# Side-chain swaps in a minibinder against Immunity protein 50

The target was Immunity protein 50 from Pseudomonas, or possibly one domain of it. Its site combined a face of beta strands with neighbouring helices and loops, presenting both hydrophobic and polar side chains.

Target sequence: MWTSAISNKKQWTSIFGETYSPSSMRTSYVMLDGNSICIKLSSKIEQAVPKKWLTKNYNEYAFQLYIVDIENFNVENFNFSGTTTLTIEGKSSDYKITIKFENNCVVTCQAKNISIANITAYNNDGAV

Starting design, a helical minibinder of 69 residues: NPPYDFFELLKMSKKELLKALQAYAKEAKLSKEDKKELDQIKKDVENGKSQLKVVDSFMDLMFLVELNQ

Folding the sequences together gives this model.
């Protein structure tokens, strides 16, 4: 479960608890910044969420995944879009990361740290 | 949404990061416990804790403050 590698887990666990991993994700964009990347991901709201979100009747959430201090970044079949799966192996300062996008796009890299930011919920009519 | 981007915070000098922490302390309505945590983050910056760990803690704090409002 890739979410166990998140270094700043409080944001994630305060919303989803300790054992949640999204069943499906989609990539909105990938931003390259020096030796690091940010991936904007979205998923359906598929379990109990904080009271603040319940009062708004949200059906989708998005967040930014920060992969920091990357080495050996490799891309096959460049296409950073659509349905996305993430596999993270190893431990802090030595993660091996595999990201699969649509059209057989595969990114592999090693990275020091995995962080998240900007978990936001909203209503997307197309998310049903 | 927190007022700062993760990459922006990572690129700040120590002086800039301390200014950002102080600015947040003035603008946000922090509980006593949140102020305590923010003060610890300031100490960590001054004591040379890694920029990455400081930024992680700051982002967590800002998110939790917003979530609890």
């Amino acid at each position: 479960m890739w979410t166990s590698a998140i270094s700043n887990k409080k944001q994630w666990t305060s919303i989803f608890g300790e054992t949640y991993s999204p069943s499906s994700m989609r990539t909105s964009y990938v931003m390259l910044d020096g030796n690091s990347i940010c991936i904007k991901l979205s998923s359906k709201i598929e379990q109990a969420v904080p009271k603040k979100w319940l009062t708004k009747n949200y059906n989708e959430y998005a967040f930014q995944l920060y992969i920091v201090d990357i080495e050996n970044f490799n891309v096959e079949n460049f296409n950073f879009s659509g349905t996305t799966t993430l596999t993270i192996e190893g431990k802090s300062s030595d993660y091996k990361i595999t990201i699969k996008f649509e059209n057989n796009c595969v990114v592999t890299c090693q990275a020091k740290n995995i962080s998240i930011a900007n978990i936001t919920a909203y209503n997307n009519d197309g998310a049903v | 949404n927190p007022p700062y981007d993760f990459f922006e915070l990572l690129k700040m000098s120590k002086k800039e990061l301390l200014k950002a922490l102080q600015a947040y302390a003035k603008e946000a309505k922090l509980s006593k416990e949140d102020k305590k945590e923010l003060d610890q983050i300031k100490k960590d910056v001054e004591n040379g804790k890694s920029q990455l760990k400081v930024v992680d803690s700051f982002m967590d704090l800002m998110f939790l403050v917003e979530l609890n409002q």

The binder met this site mainly through its first and fourth helices. Each candidate carried swaps in the binder and was compared with the reference, the best design up to that point. All structures and binding outcomes were predictions, with no affinity measurements behind them.

## Phe7 to Met

Swapping Phe7 to Met, in the binder's first helix, was predicted to weaken binding. The phenyl ring had lain against target Met31, Asp33, Ser36, Ile37, Cys38 and Tyr66, whereas methionine reached only Ser36 and Tyr66. A thin, flexible chain probably could not cover this patch as a flat ring did. The starting design remained the reference.

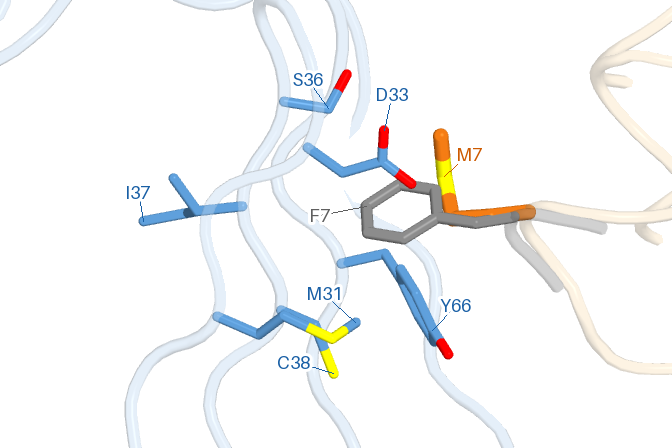
Phe7 to Met, with the old side chain in gray, the new one in orange, and target Met31, Asp33, Ser36, Ile37, Cys38 and Tyr66 in blue. Dashes in these pictures mark polar contacts in a single prediction; the text follows the consensus of the predictions, so the two can differ.

## Phe6 to Met and Leu64 to Phe

Together, Phe6 to Met and Leu64 to Phe weakened predicted binding, and neither was kept. In the first helix, Met6 retained target Tyr66 and Ser115 but lost Val68, which binder Leu10 picked up. In the fourth, Phe64 added target Ser14 to the existing Lys10 contact, while binder Asp60 and Phe63 lost some packing. This candidate alone could not assign the loss to either swap.

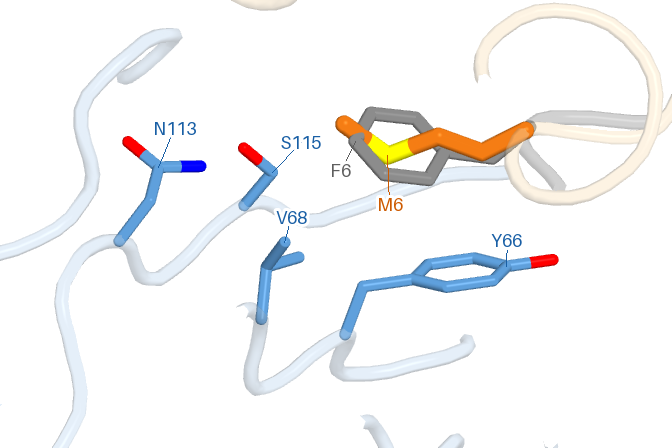
Phe6 to Met beside target Tyr66, Val68, Asn113 and Ser115.

## Phe7 to Leu and Asp56 to Ser

The candidate combining Phe7 to Leu with Asp56 to Ser was predicted to weaken binding greatly and was dropped. Leu7 held only target Asp33 and Tyr66. In the fourth helix, Asp56 had hydrogen bonded to target Ser7 and Ser115 and rested against Asn8, but the shorter serine merely grazed them. Both helices thus lost contacts, which may explain the size of the change.

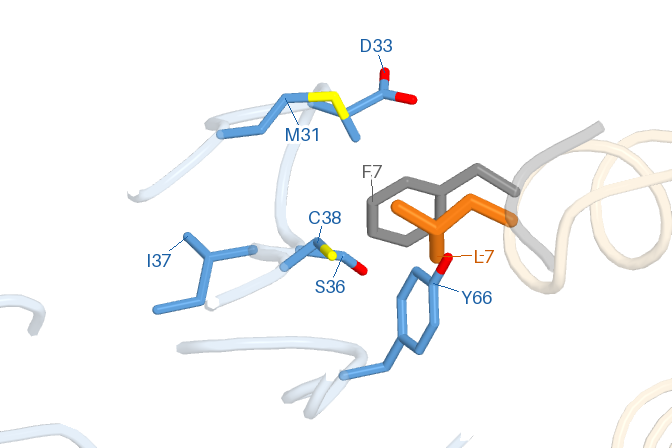
Phe7 to Leu among target Met31, Asp33, Cys38 and Tyr66.

## Phe7 to Tyr

Predicted binding weakened with Phe7 to Tyr, so phenylalanine stayed. Tyrosine formed a hydrogen bond to the backbone of target Ile37 and still touched Asp33, Ser36 and Tyr66, but gave up packing against Met31, Ile37 and Cys38. Accommodating the hydroxyl may have shifted the ring, costing more than the new bond returned.

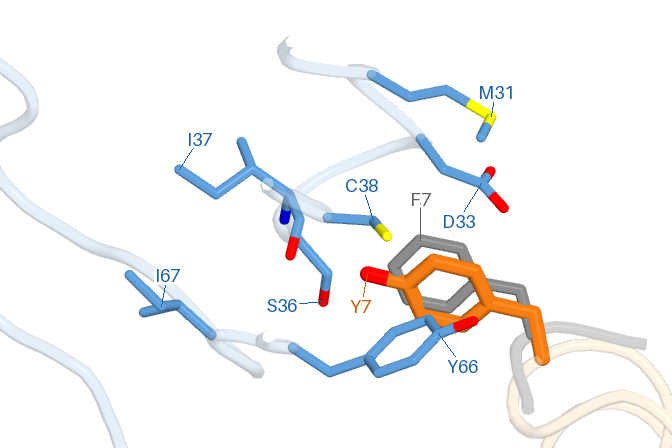
Phe7 to Tyr near target Met31, Ser36, Ile37, Cys38 and Tyr66.

## Asp60 to Asn

Changing Asp60 to Asn in the fourth helix was predicted to weaken binding and was not carried forward. The neutral amide stayed against target Asn8, Lys10 and Gln11 but lacked aspartate's hydrogen bond to Gln11. A backbone hydrogen bond between binder Glu66 and target Lys52 also disappeared. Losing these bonds without replacement plausibly outweighed a new contact between binder Leu52 and target Lys112.

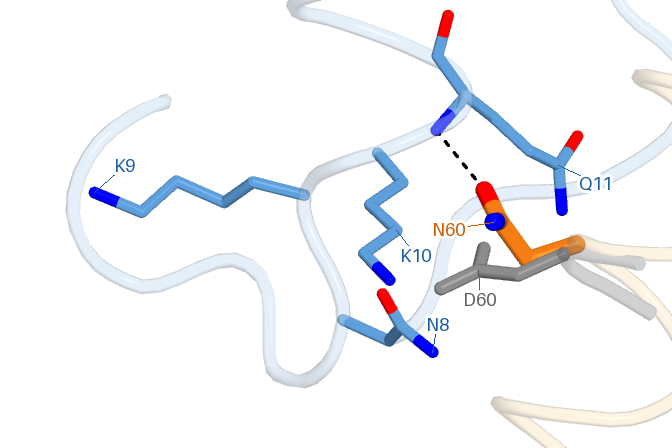
Asp60 to Asn beside target Asn8, Lys9, Lys10 and Gln11.

## Asp60 to Thr and Phe63 to Thr

Asp60 to Thr and Phe63 to Thr, a helical turn apart, were together predicted to strengthen binding. Thr60 hydrogen bonded to target Asn8 and touched Gln11. Thr63 gave up the ring's contacts with target Ile15 and Ile119, but took over the hydrogen bond to Gln11 and added one to the Asn118 backbone. The backbone bond with target Lys52 passed from binder Glu66 to Gln69.

Small hydroxyl side chains seemed to suit this polar stretch, although neither swap was tested alone. This candidate became the reference.

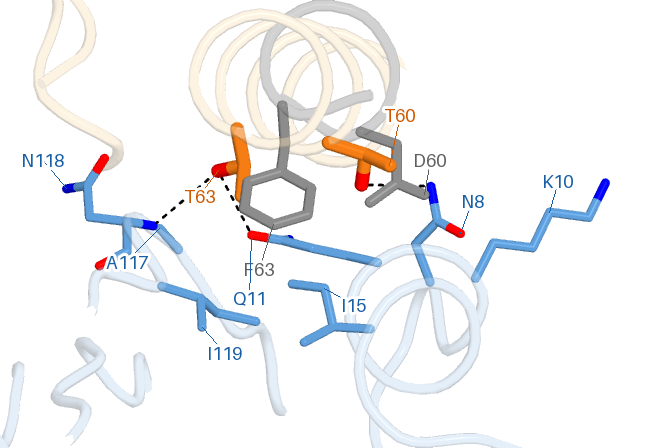
Asp60 to Thr and Phe63 to Thr with target Asn8, Gln11, Ile15, Asn118 and Ile119.

## Ser57 to Asn

Ser57 to Asn left predicted binding essentially unchanged. Serine, in the fourth helix, had only brushed target Asn8, and asparagine reached far enough to hydrogen bond with it. That bond may simply have replaced comparable ones to water. The reference kept Ser57.

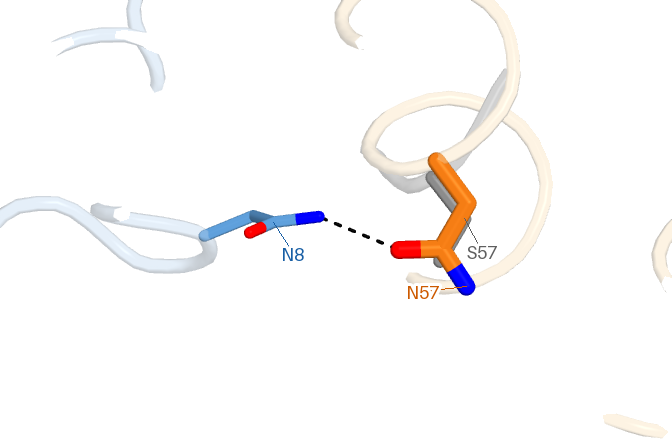
Ser57 to Asn next to target Asn8.

## Asp5 to Glu and Leu64 to Phe

Pairing Asp5 to Glu with Leu64 to Phe made no appreciable difference to predicted binding. Glu5, in the binder's opening loop, preserved the hydrogen bond to target Tyr66 and also leaned against that residue. Leu64 touched target Ser14 in this reference, and phenylalanine added Gln11. The extra contacts brought no evident benefit, and neither swap was adopted.

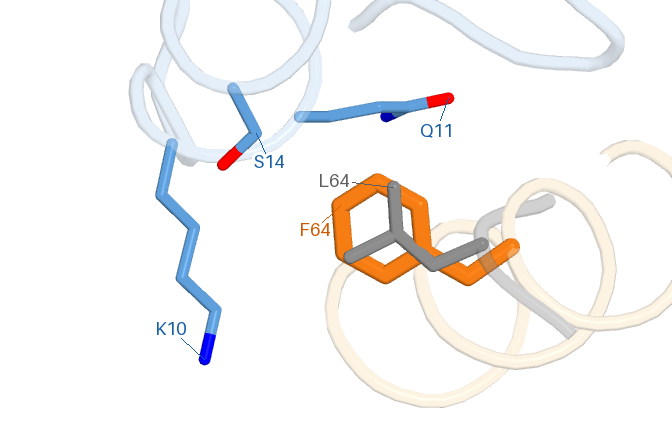
Leu64 to Phe near target Lys10, Gln11 and Ser14.

## Phe7 to Val

Phe7 to Val was predicted to weaken binding sharply and was discarded. Of the whole target patch covered by the ring, valine touched only Tyr66, and binder Pro2 also came away from target Asn118. The short, branched side chain presumably left most of that patch bare.

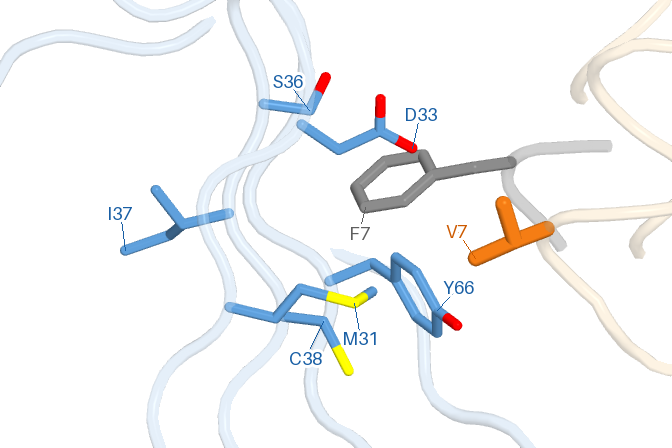
Phe7 to Val among target Met31, Asp33, Cys38 and Tyr66.

## Phe6 to Tyr and Phe7 to His

With Phe6 to Tyr and Phe7 to His, predicted binding was far weaker, and the reference stood. The original rings had covered the target's strands around Tyr66. Both replacements were more polar, but the candidate could not be placed reliably on the target, so no new contacts were available to explain the result.

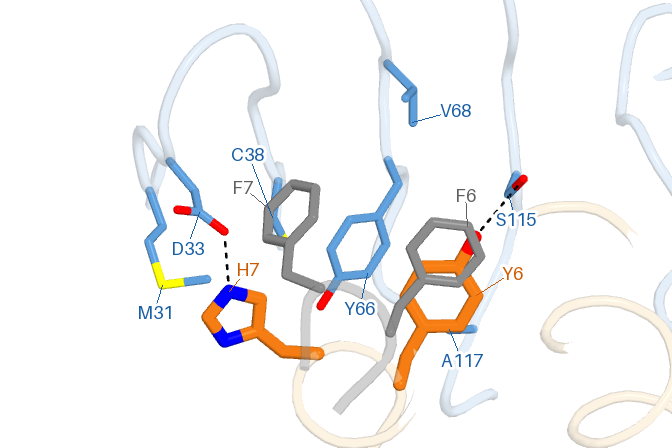
Phe6 to Tyr and Phe7 to His with target Met31, Cys38, Tyr66, Val68 and Ser115.

## Leu64 to Phe

On its own, Leu64 to Phe was neutral for predicted binding. The ring again touched target Gln11 as well as Ser14, while binder Leu67 lost target Pro50. The gain and loss may have cancelled, and leucine was retained.

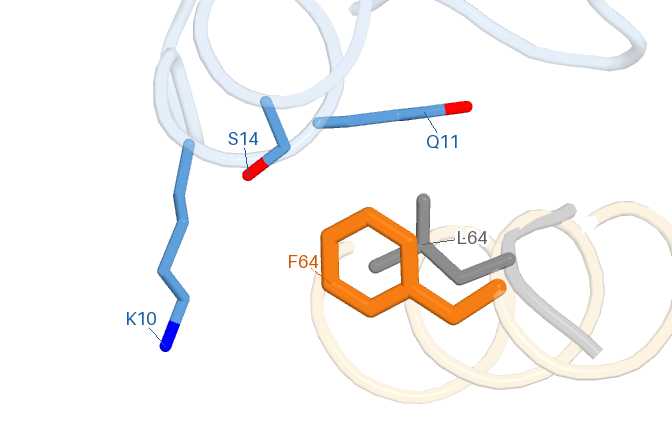
Leu64 to Phe beside target Lys10, Gln11 and Ser14.

## Phe6 to Leu

The swap of Phe6 to Leu weakened modelled binding and was set aside. Leucine kept target Tyr66 but lost Val68 and Ser115, although binder Met59 gained a contact with target Ala117. Hydrophobicity alone appeared insufficient here, perhaps because a ring spanned the strands better.

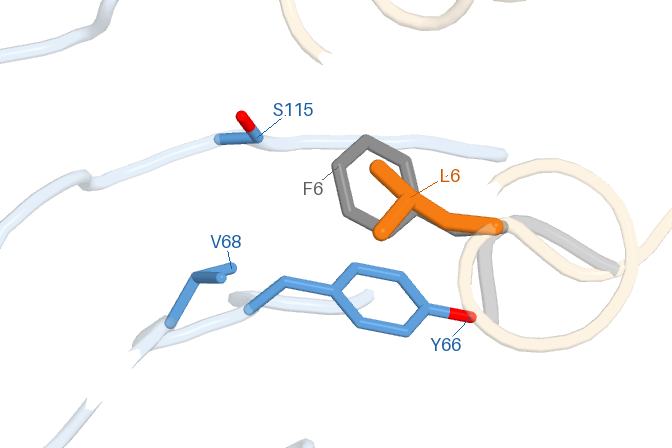
Phe6 to Leu against target Tyr66, Val68 and Ser115.

## Asp56 to Glu

Lengthening Asp56 to Glu was predicted to strengthen binding. Glutamate preserved the hydrogen bonds to target Ser7 and Ser115 and the contact with Asn8, then added a hydrogen bond to Asn113 and packing against Ser115. Binder Thr60 also met target Lys10. The extra methylene probably let the same carboxylate reach more of this polar cluster. Glu56 joined the two threonines in the reference.

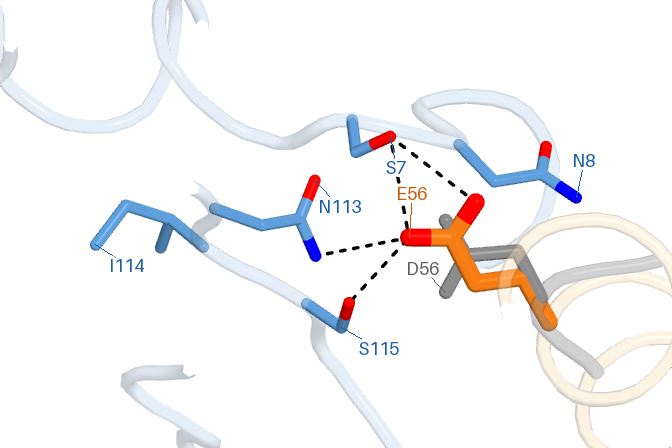
Asp56 to Glu among target Ser7, Asn8, Asn113 and Ser115.

## Glu56 to Leu

Glu56 to Leu greatly weakened predicted binding, and glutamate stayed. A leucine side chain could not supply the hydrogen bonds to target Ser7, Asn113 and Ser115. That explanation rested on chemistry alone, since no trustworthy arrangement of the complex emerged.

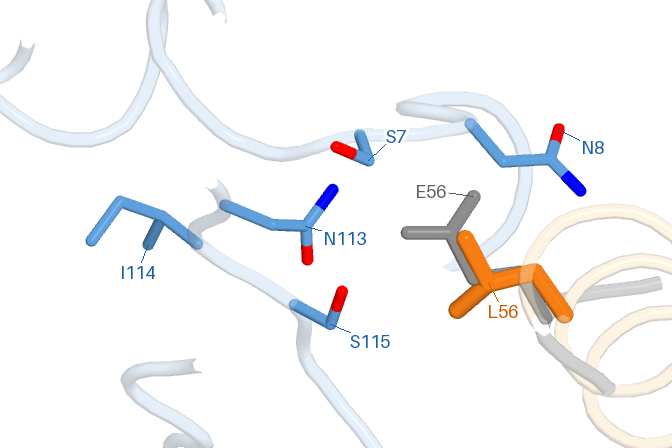
Glu56 to Leu with target Ser7, Asn8, Asn113 and Ser115.

## Asp5 to Pro and Glu56 to Asn

Combining Asp5 to Pro with Glu56 to Asn was predicted to weaken binding severely. Proline lost the hydrogen bond to target Tyr66 and found no lasting contact. The shorter, uncharged Asn56 still touched target Asn8 and bonded to Ser115, but no longer to Ser7 or Asn113. Either swap could have contributed, and neither was kept.

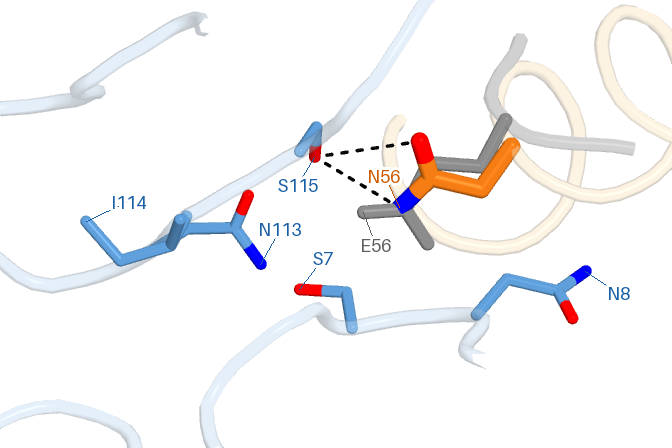
Glu56 to Asn near target Ser7, Asn8, Asn113 and Ser115.

## Glu56 to Met and Gln69 to Glu

Glu56 to Met with Gln69 to Glu gave much weaker predicted binding, leaving the reference as it was. Methionine lay against target Ser7, Asn8 and Ser115 without hydrogen bonding. At the binder's C terminus, Glu69 lost the backbone bond with target Lys52 and scarcely reached it. The result fitted a need for polar bonds at position 56, though the swaps were not separated.

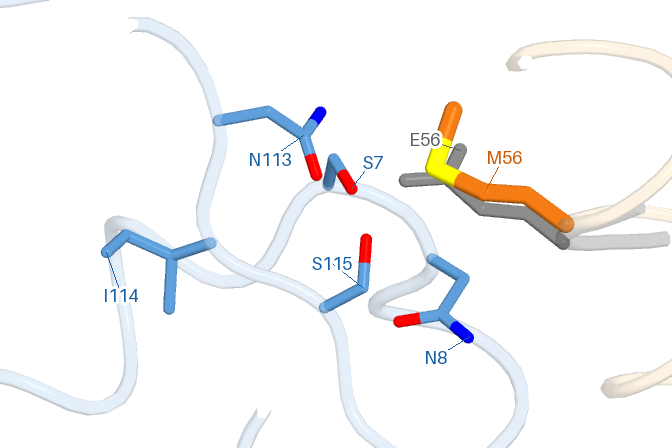
Glu56 to Met beside target Ser7, Asn8, Asn113 and Ser115.

## Leu64 to His

Swapping Leu64 to His was predicted to weaken binding, so leucine remained. Histidine lost target Ser14 without settling against anything else, and binder Thr60 lost target Lys10. Since phenylalanine had been tolerated, polarity was a likelier cause than ring shape.

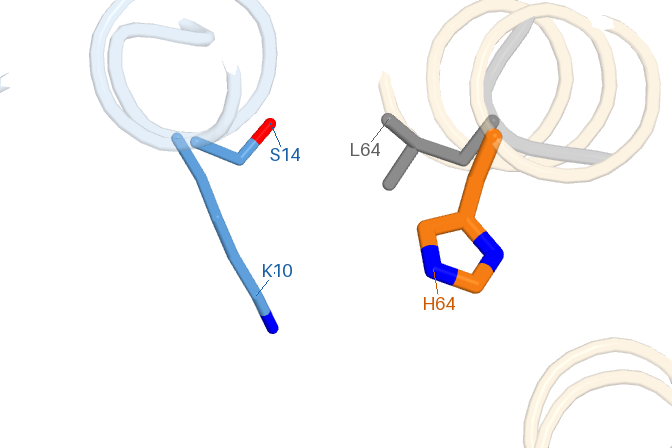
Leu64 to His near target Lys10 and Ser14.

## Leu67 to Phe

Leu67 to Phe, at the end of the fourth helix, strengthened predicted binding and was kept. The ring preserved leucine's contacts with target Ile15, Pro50 and Trp53, and the residue gained packing and a backbone hydrogen bond with Lys52. Binder Thr63 and Leu64 also gained packing against target Asn118 and Ile15, respectively. The larger side chain probably filled this mostly hydrophobic patch better and seated the helix more closely.

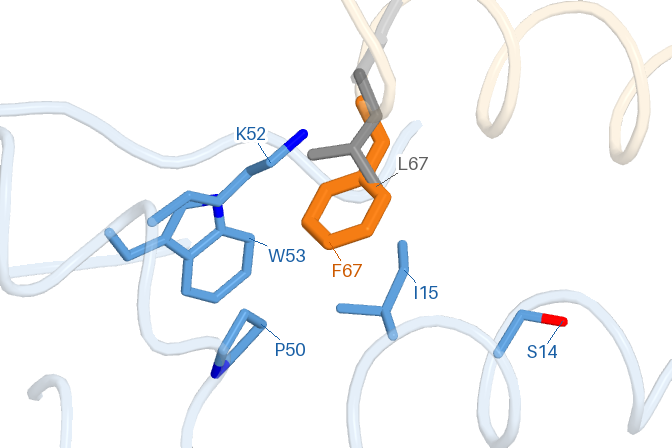
Leu67 to Phe among target Ile15, Pro50, Lys52 and Trp53.

## The final design and what the target favored

The best design carried Asp56 to Glu, Asp60 to Thr, Phe63 to Thr and Leu67 to Phe. It was predicted to bind far more strongly than the start, with a confidently modelled interface.

Final sequence: NPPYDFFELLKMSKKELLKALQAYAKEAKLSKEDKKELDQIKKDVENGKSQLKVVESFMTLMTLVEFNQ

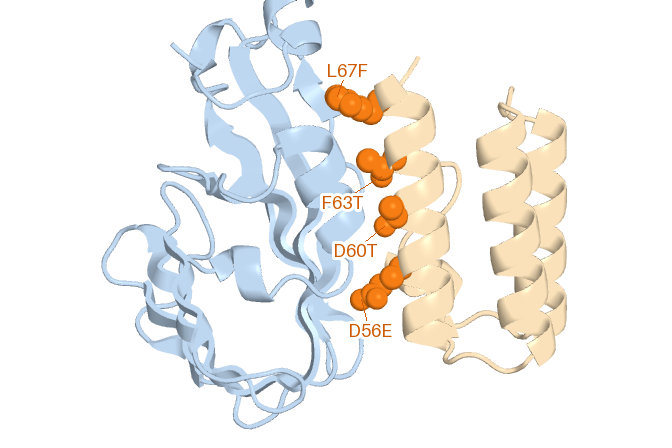
The final complex, with the target in pale blue, the binder in pale orange and side chains differing from the start as orange spheres.

The predictions favored aromatic anchors on either side of a hydrogen-bonded centre. On one side, binder Phe6 and Phe7 covered the target's strands around Tyr66. On the other, binder Phe67 lay against target Ile15, Pro50, Lys52 and Trp53. Between them, binder position 56 did best with glutamate reaching target Ser7, Asn113 and Ser115, and paired threonines at 60 and 63 suited target Asn8, Gln11 and Asn118. Binder position 64 accepted either leucine or phenylalanine.

The predictions argued against smaller or more polar replacements for binder Phe6 and Phe7, short neutral or hydrophobic side chains at 56, asparagine alone at 60, and histidine at 64. An added hydrogen bond was not enough in itself, as binder Tyr7 and Asn57 showed. The favored single swaps extended a residue's reach while preserving the contacts it already made.